Mutating a nanobody against CyaY

The target was the iron-sulfur cluster assembly protein CyaY, from Pseudomonadota.

Target sequence: MMTESEFIRASEALFEHIEDQIDENGWDFDCRFAGNVLTIEAGDGAQIIVNRHTPNQELWIAAKSGGYHFAEQNGKWLATRDGRDFYDVLNEALSAASGEAVEIAEL

Starting nanobody, numbered sequentially: QVQLQESGGGVVGPGGSLRLACAFSGRSFRVLIAAWFRQTPGEERDFVAAIDWADGATSYGDFVEGRFTITRDNAKNTVNLQMNFLKPEDTADYYCAAAILLDDDLVRYYWGQGTQVTVSS

Structure prediction before any mutation:
């Protein structure tokens, strides 16, 4: 379990990493972060929403397939309900939104 | 498409209570996650609370300190914020927001217009 400072730093690094990966690979998404909400918008207007919930030390994804809640365990972000990896869920959602294979590399 | 309309804002004394409501209206949509944010002039929006529409799981901002409760009503397509033990520091414009799945399988994030809450000392 992270300290609060560690959670803030880890989540900020993760969001910056997502932005960087999208830029480096030239995928057609716009990223915007405000108010603990990261919005990733595809060219057709579809959005993937990643919320940072500091008190719970969780990240939430809202995507076409539903809502997912992730907590950090031993250096990985895992879904609290079924243990799915954050990057697997995120990449599935981004790929579905863009219609092409999108793979944000794990930090 | 989808409209979010807040209501329930107003003026209250310290220690008082208010209940905010946000009604979702539109054609062929499903709410995935709903949330409340607040904003004071010159500052960014602060996260207040969120609820996962499917199972009712909730999350709250640090400053809430157990004083606010977010709930949803599936039948009425509303999300509510019960605010108790209000302090002058809670004075802000309160916005509802939601990640919504549309009938063309697109997810979009929508914002309401805001409702003012004023806690006078």
């Amino acid at each position: 379990m992270m300290t609060e400072s560690e959670f803030i730093r880890a989540s900020e690094a993760l969001f910056e990493h997502i932005e960087d990966q999208i830029d480096e690979n030239g995928w057609d998404f716009d990223c915007r972060f405000a108010g603990n909400v990261l919005t990733i918008e595809a060219g057709d207007g579809a959005q993937i929403i990643v919320n940072r919930h500091t008190p719970n030390q969780e990240l939430w994804i809202a995507a076409k397939s539903g809502g997912y809640h992730f907590a950090e365990q031993n250096g990985k972000w895992l879904a609290t309900r079924d243990g799915r990896d954050f990057y697997d869920v995120l990449n599935e959602a981004l790929s579905a939104a863009s219609g092409e294979a999108v793979e944000i590399a794990e930090l | 498409q989808v409209q979010l309309q807040e209501s329930g804002g107003g003026v209250v004394g310290p220690g008082g209570s208010l209940r905010l409501a946000c009604a979702f209206s539109g054609r062929s949509f499903r709410v995935l996650i709903a949330a409340w944010f607040r904003q004071t002039p010159g500052e960014e929006r602060d996260f207040v609370a969120a609820i996962d529409w499917a199972d009712g799981a909730t999350s709250y901002g640090d400053f809430v300190e157990g004083r606010f409760t977010i709930t949803r009503d599936n039948a009425k397509n509303t999300v509510n914020l019960q605010m108790n033990f209000l302090k002058p520091e809670d004075t802000a414009d309160y916005y509802c927001a939601a990640a919504i799945l549309l009938d063309d399988d697109l997810v979009r994030y929508y914002w309401g217009q805001g409702t003012q809450v004023t806690v006078s000392s």

Nothing was measured: all structures and effects on binding were computed.

1. The first step combined L32Q in CDR1 with A99W in CDR3. Leu32 had grazed target Ala63, and Ala99 target Ile49 and Ala62. Against the parent (the best design so far, here the starting nanobody), predicted binding gave a large advantage to the parent. The variant could not be placed reliably on the target. Tryptophan may have been too bulky, but the mutations could not be judged separately.

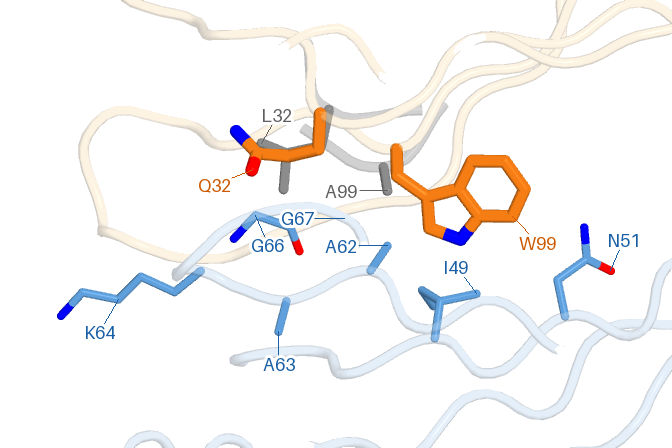
A99W and L32Q near target Ile49, Ala62 and Ala63, with old side chains gray, new ones orange and target residues blue. Dashes in these pictures mark polar contacts in a single prediction; the description keeps to bonds found in a majority of the models.

2. R30Y in CDR1 was paired with D52M in CDR2. Arg30 had no lasting target contact; Asp52 lay against target Trp60 and His69, hydrogen-bonded to His69 and formed a salt bridge with Arg81. The modelled effect was a probable improvement, and the variant became the parent. Tyr30 made no lasting contact either. Met52 gave up the polar bonds but spread across target Trp60, Gly67, Tyr68 and His69. Binder Asp55 gained a hydrogen bond to His69, and Leu32 settled against target Ala62 and Gly66. Flexible, nonpolar methionine plausibly suited this aromatic patch, although Tyr30 may have contributed.

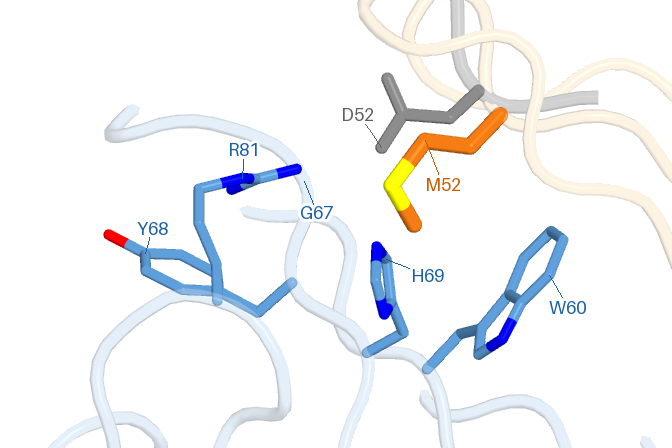
D52M beside target Trp60, Gly67, Tyr68, His69 and Arg81.

3. Next came A99W and R108D, both in CDR3. Ala99 rested on target Ile49, and Arg108 hydrogen-bonded to the backbone of target Gly45. The variant was predicted to bind far more loosely than the parent, and had no dependable placement. Crowding by tryptophan was again possible, as was repulsion between Asp108 and the target's acidic Glu41 and Asp44.

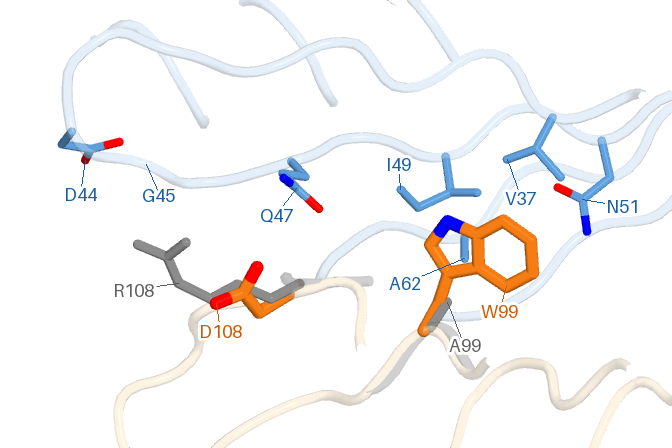
A99W and R108D, overlaid on the parent's pose, near target Asp44, Gly45 and Ile49.

4. S59L changed a CDR2 serine that hydrogen-bonded to target His53 and lay against both His53 and Trp60. The computed comparison strongly favored the parent. Leu59 reached target His53, Asn56, Glu58 and Trp60, but the hydrogen bond disappeared, as did one between the backbone of binder Thr58 and target Asn56. Broader contact apparently could not replace a small, well-placed hydroxyl group.

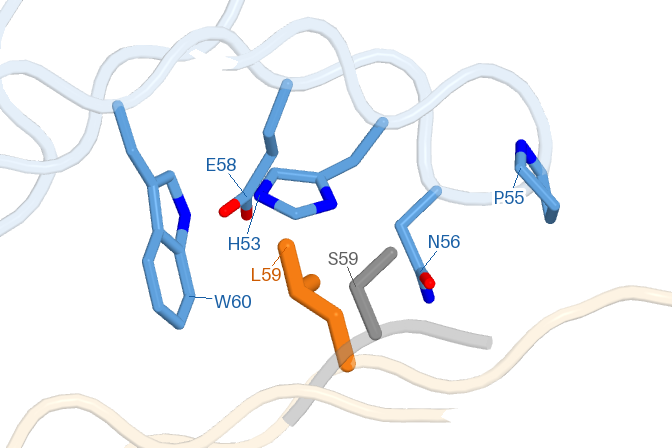
S59L among target His53, Asn56, Glu58 and Trp60.

5. L32N was combined with D105S in CDR3. Leu32 touched target Ala62 and Gly66, and Asp105 leaned on target Lys64. The prediction was a severe impairment. Asn32 stayed against Ala62 and hydrogen-bonded to the backbone of target Ala63 and Gly66, while Ser105 only brushed Lys64. Burying an amide means stripping away its water, a cost the new bonds may not have repaid, though the serine could also have been responsible.

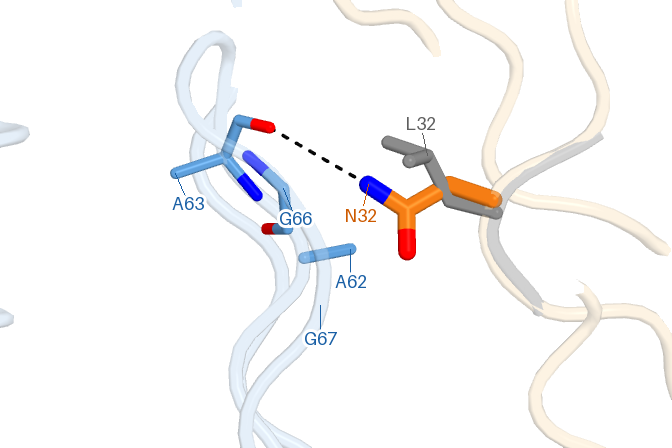
L32N beside target Ala62, Ala63 and Gly66.

6. This step paired L32I with D104N in CDR3. Leu32 still lay against target Ala62 and Gly66, while Asp104 had no steady partner. Binding was predicted to be tighter than the parent's, and both mutations were carried forward. Ile32 retained only Ala62, Asn104 found no steady partner, and binder Arg108 regained a salt bridge with target Glu41 that the starting design had made. Isoleucine kept the site nonpolar, and removing a negative charge may have helped against an acidic target, but neither was tested alone.

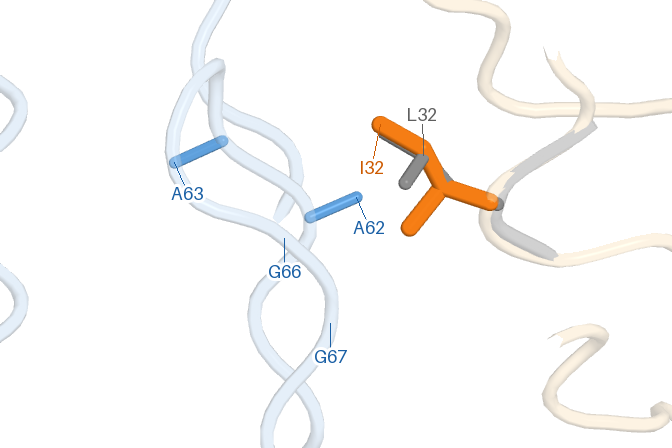
L32I near target Ala62, Ala63 and Gly66.

7. I32A and L101W altered Ile32, which rested on target Ala62, and Leu101 of CDR3, which lay along target Lys64. In predicted binding, the parent held a wide advantage. No trustworthy complex emerged for the variant. Alanine may have left a gap, or tryptophan may have crowded the lysine.

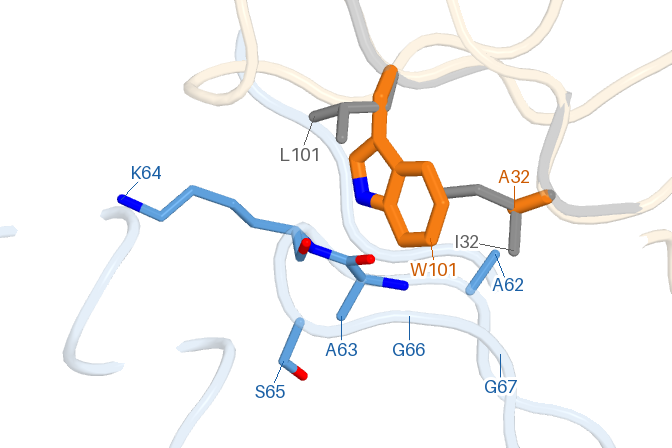
L101W and I32A, overlaid on the parent's pose, near target Ala62 and Lys64.

8. A50N in CDR2 accompanied L101W. Ala50 sat against target Trp60, and Leu101 against target Lys64. A major impairment was predicted, and the binder's position was again uncertain. The shared L101W made tryptophan a suspect, but a larger, polar residue pressed against Trp60 could also have explained the result.

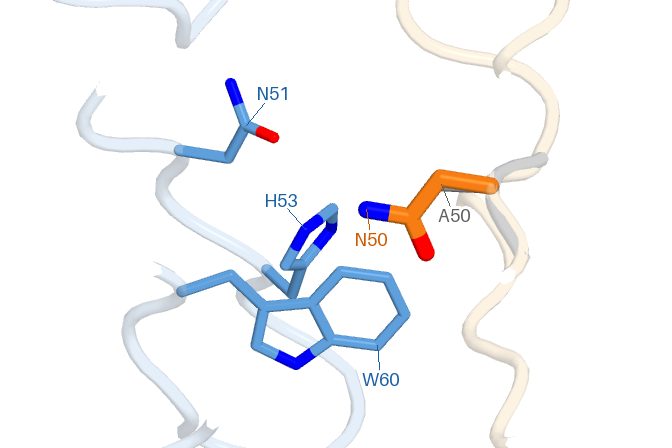
A50N, overlaid on the parent's pose, near target Asn51, His53 and Trp60.

9. A50V, made alone, replaced the same alanine against target Trp60. The variant was expected to bind more loosely than the parent. Val50 touched target His53 as well as Trp60, and binder Ala57 also reached Trp60. However, binder Ser59 lost its hydrogen bond to His53 and its contact with Trp60. The extra bulk probably displaced that serine, suggesting little spare room at position 50.

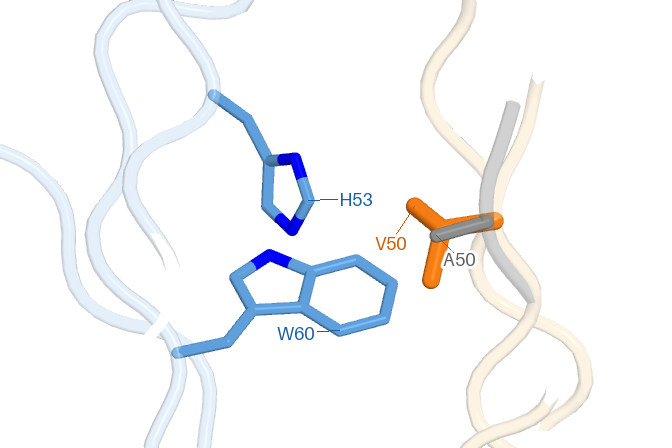
A50V beside target His53 and Trp60.

10. D105Q replaced the aspartate leaning on target Lys64. The predicted advantage went to the variant, which became the parent. Gln105 only skimmed Lys64, and binder Val107 lost contact with that lysine. In the framework, Phe37 and Phe47 gained contact with target Asn36, while Phe37 left target Gly35. A small shift in seating, or the loss of negative charge, may have helped. Neutrality was no guarantee, however, since the Ser105 variant had fared poorly.

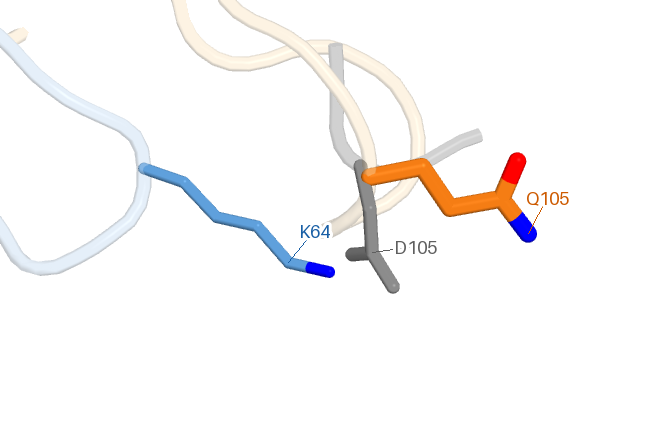
D105Q beside target Lys64.

11. D55M changed a CDR2 aspartate that hydrogen-bonded to target His69 and formed a salt bridge with target Arg81. The modelled result was a steep drop in binding. Met55 merely lay against Arg81, and the framework phenylalanines lost target Asn36. Unlike Asp52, this aspartate appeared to be needed, probably because it had become the remaining charged partner of Arg81.

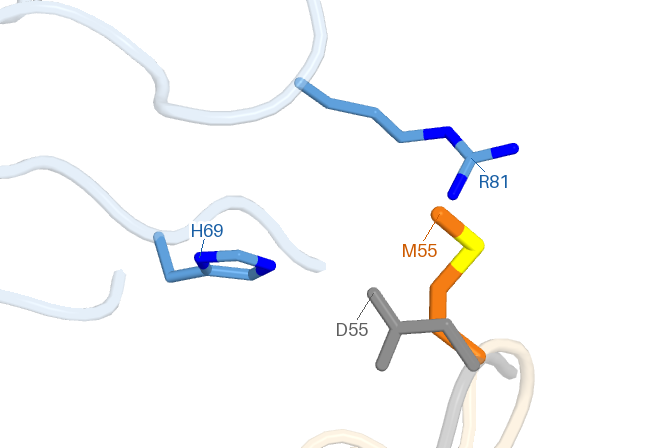
D55M beside target His69 and Arg81.

12. The reversion Q105D was joined by Y109W in CDR3. Gln105 skimmed target Lys64; Tyr109 covered target Val37 and Ile49, and its backbone hydrogen-bonded to target Gln47. Predicted binding was looser than the parent's. Trp109 preserved the tyrosine's contacts, Asp105 returned to Lys64, and the framework lost target Asn36. Undoing step 10 could have accounted for the decline, leaving tryptophan's own effect unclear.

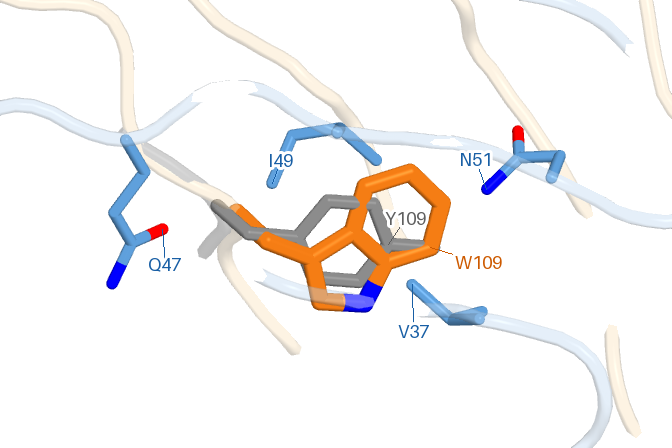
Y109W near target Val37, Gln47 and Ile49.

13. I33V in CDR1 was paired with R108E. Ile33 touched target Trp60 and Ala62. Arg108 formed a salt bridge with target Glu41, hydrogen-bonded to the Gly45 backbone and lay along Gln47. The computed advantage lay heavily with the parent. Val33 reached only Trp60, Glu108 kept only Gln47, and the framework again lost target Asn36. Reversing the charge near Glu41 was a likely cause, though the shorter valine may have added to the loss.

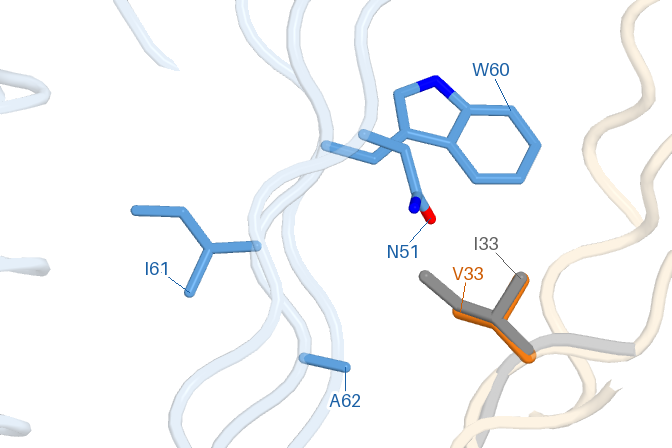
I33V near target Trp60 and Ala62.

14. N104L and L106F, both in CDR3, replaced an asparagine that now grazed target Lys64 and a leucine resting on target Ala46. The predicted effect was a probable wash, and the parent was retained. Leu104 likewise grazed Lys64, while Phe106 extended over target Asp44, Gly45 and Ala46. These positions seemed tolerant, unless opposing effects had cancelled.

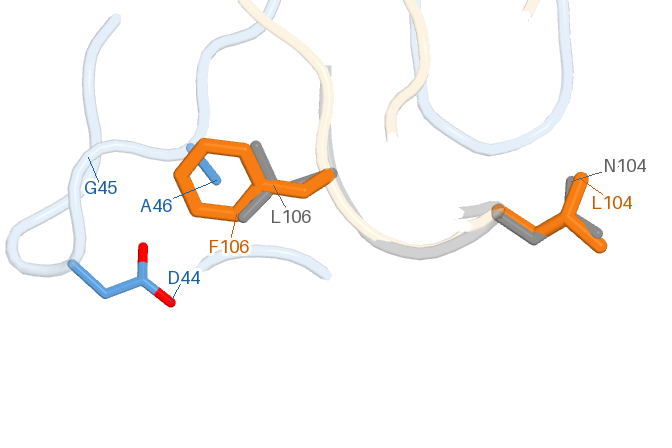
L106F and N104L, with target Asp44, Gly45 and Ala46.

15. M52Q was combined with L106V. Met52 spanned target Trp60, Gly67, Tyr68 and His69, and Leu106 rested on target Ala46. The variant was predicted to bind less tightly than the parent. Gln52 kept Trp60, Gly67 and His69 and hydrogen-bonded to the Tyr68 backbone; Val106 still touched Ala46. Binder Arg108 lost its salt bridge, and the framework lost target Asn36. As in step 2, a nonpolar residue seemed preferable at position 52, although valine's share was unknown.

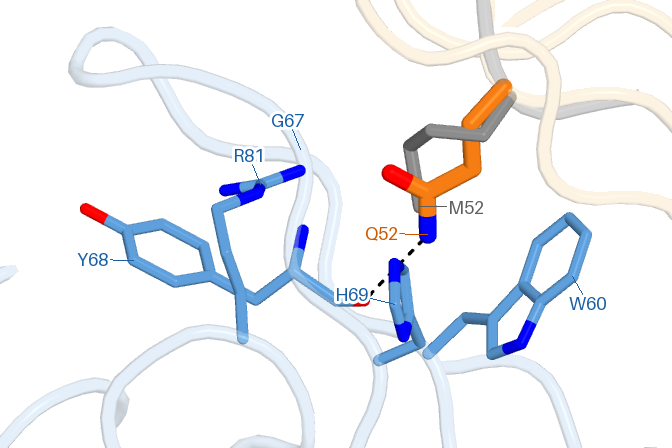
M52Q among target Trp60, Gly67, Tyr68 and His69.

16. R108Y, made alone, replaced the arginine that engaged target Glu41, Gly45 and Gln47. The prediction favored the parent by a large margin, and the variant had no convincing placement. Tyrosine lacks arginine's positive charge and flexible reach. Along with the aspartate and glutamate variants, this suggested that the site needed those properties, beyond merely avoiding an acid.

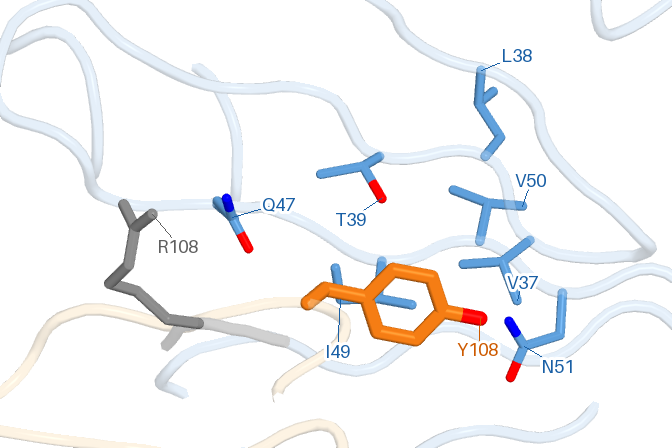
R108Y, overlaid on the parent's pose, near target Val37, Gln47 and Ile49.

17. L101S and V107K both altered CDR3. Leu101 lay along target Lys64, while Val107 touched target Ala63 and shared a backbone-to-backbone hydrogen bond with target Gln47. A large impairment was predicted, and the binder could not be positioned with confidence. Serine may have removed useful nonpolar surface, or lysine may have put a charge into a snug site near Lys64.

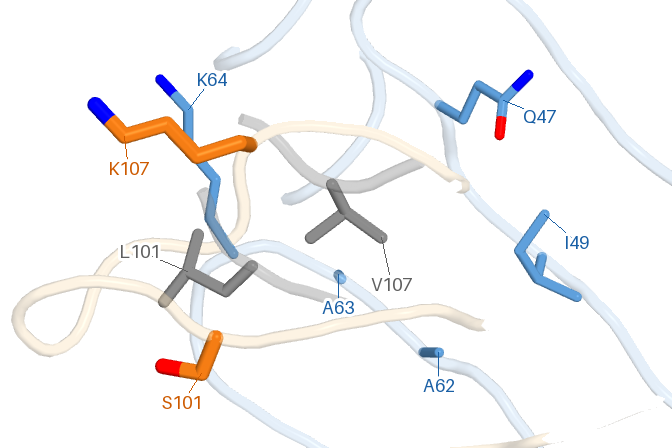
V107K and L101S near target Gln47, Ala63 and Lys64.

The best design was that of step 10, carrying R30Y, L32I, D52M, D104N and D105Q. It was predicted to bind far better than the starting nanobody, with a confidently modelled interface.

Final sequence: QVQLQESGGGVVGPGGSLRLACAFSGRSFYVIIAAWFRQTPGEERDFVAAIMWADGATSYGDFVEGRFTITRDNAKNTVNLQMNFLKPEDTADYYCAAAILLDNQLVRYYWGQGTQVTVSS

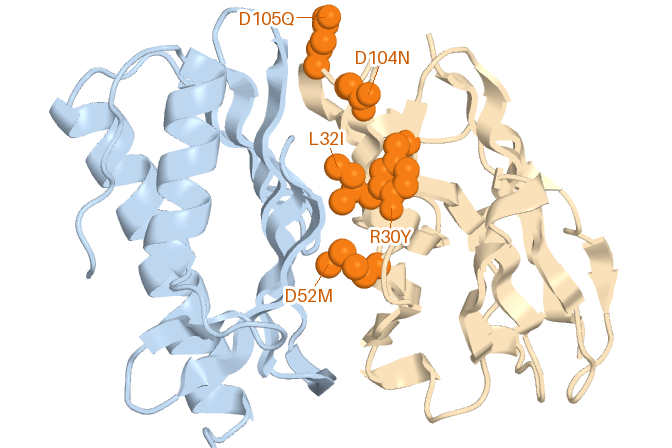
The final complex, with the target pale blue, the binder pale orange and side chains differing from the start as orange spheres.

The predictions favored a close nonpolar fit around target Trp60 and Ala62, supplied by binder Ile32, Ile33, a small Ala50 and a flexible Met52. In CDR3, they favored keeping Ala99 against target Ile49, Leu101 against Lys64, Val107 against Ala63 and an aromatic residue at 109 over Val37 and Ile49, with the backbone at 107 and 109 bonding to target Gln47. Most of these preferences rested on paired mutations and were therefore tentative.

Single mutations gave firmer support to the polar anchors: Asp55 for target His69 and Arg81, Ser59 for target His53, and Arg108 for target Glu41 and Gly45. Glutamine was preferred to aspartate at 105, while 104 and 106 appeared more forgiving. The predictions argued against replacing the anchors, enlarging position 50 and, less certainly, introducing tryptophan at 99 or 101 or polar residues at 32 or 52. Wider contact alone did not ensure better predicted binding, particularly when it cost an existing hydrogen bond.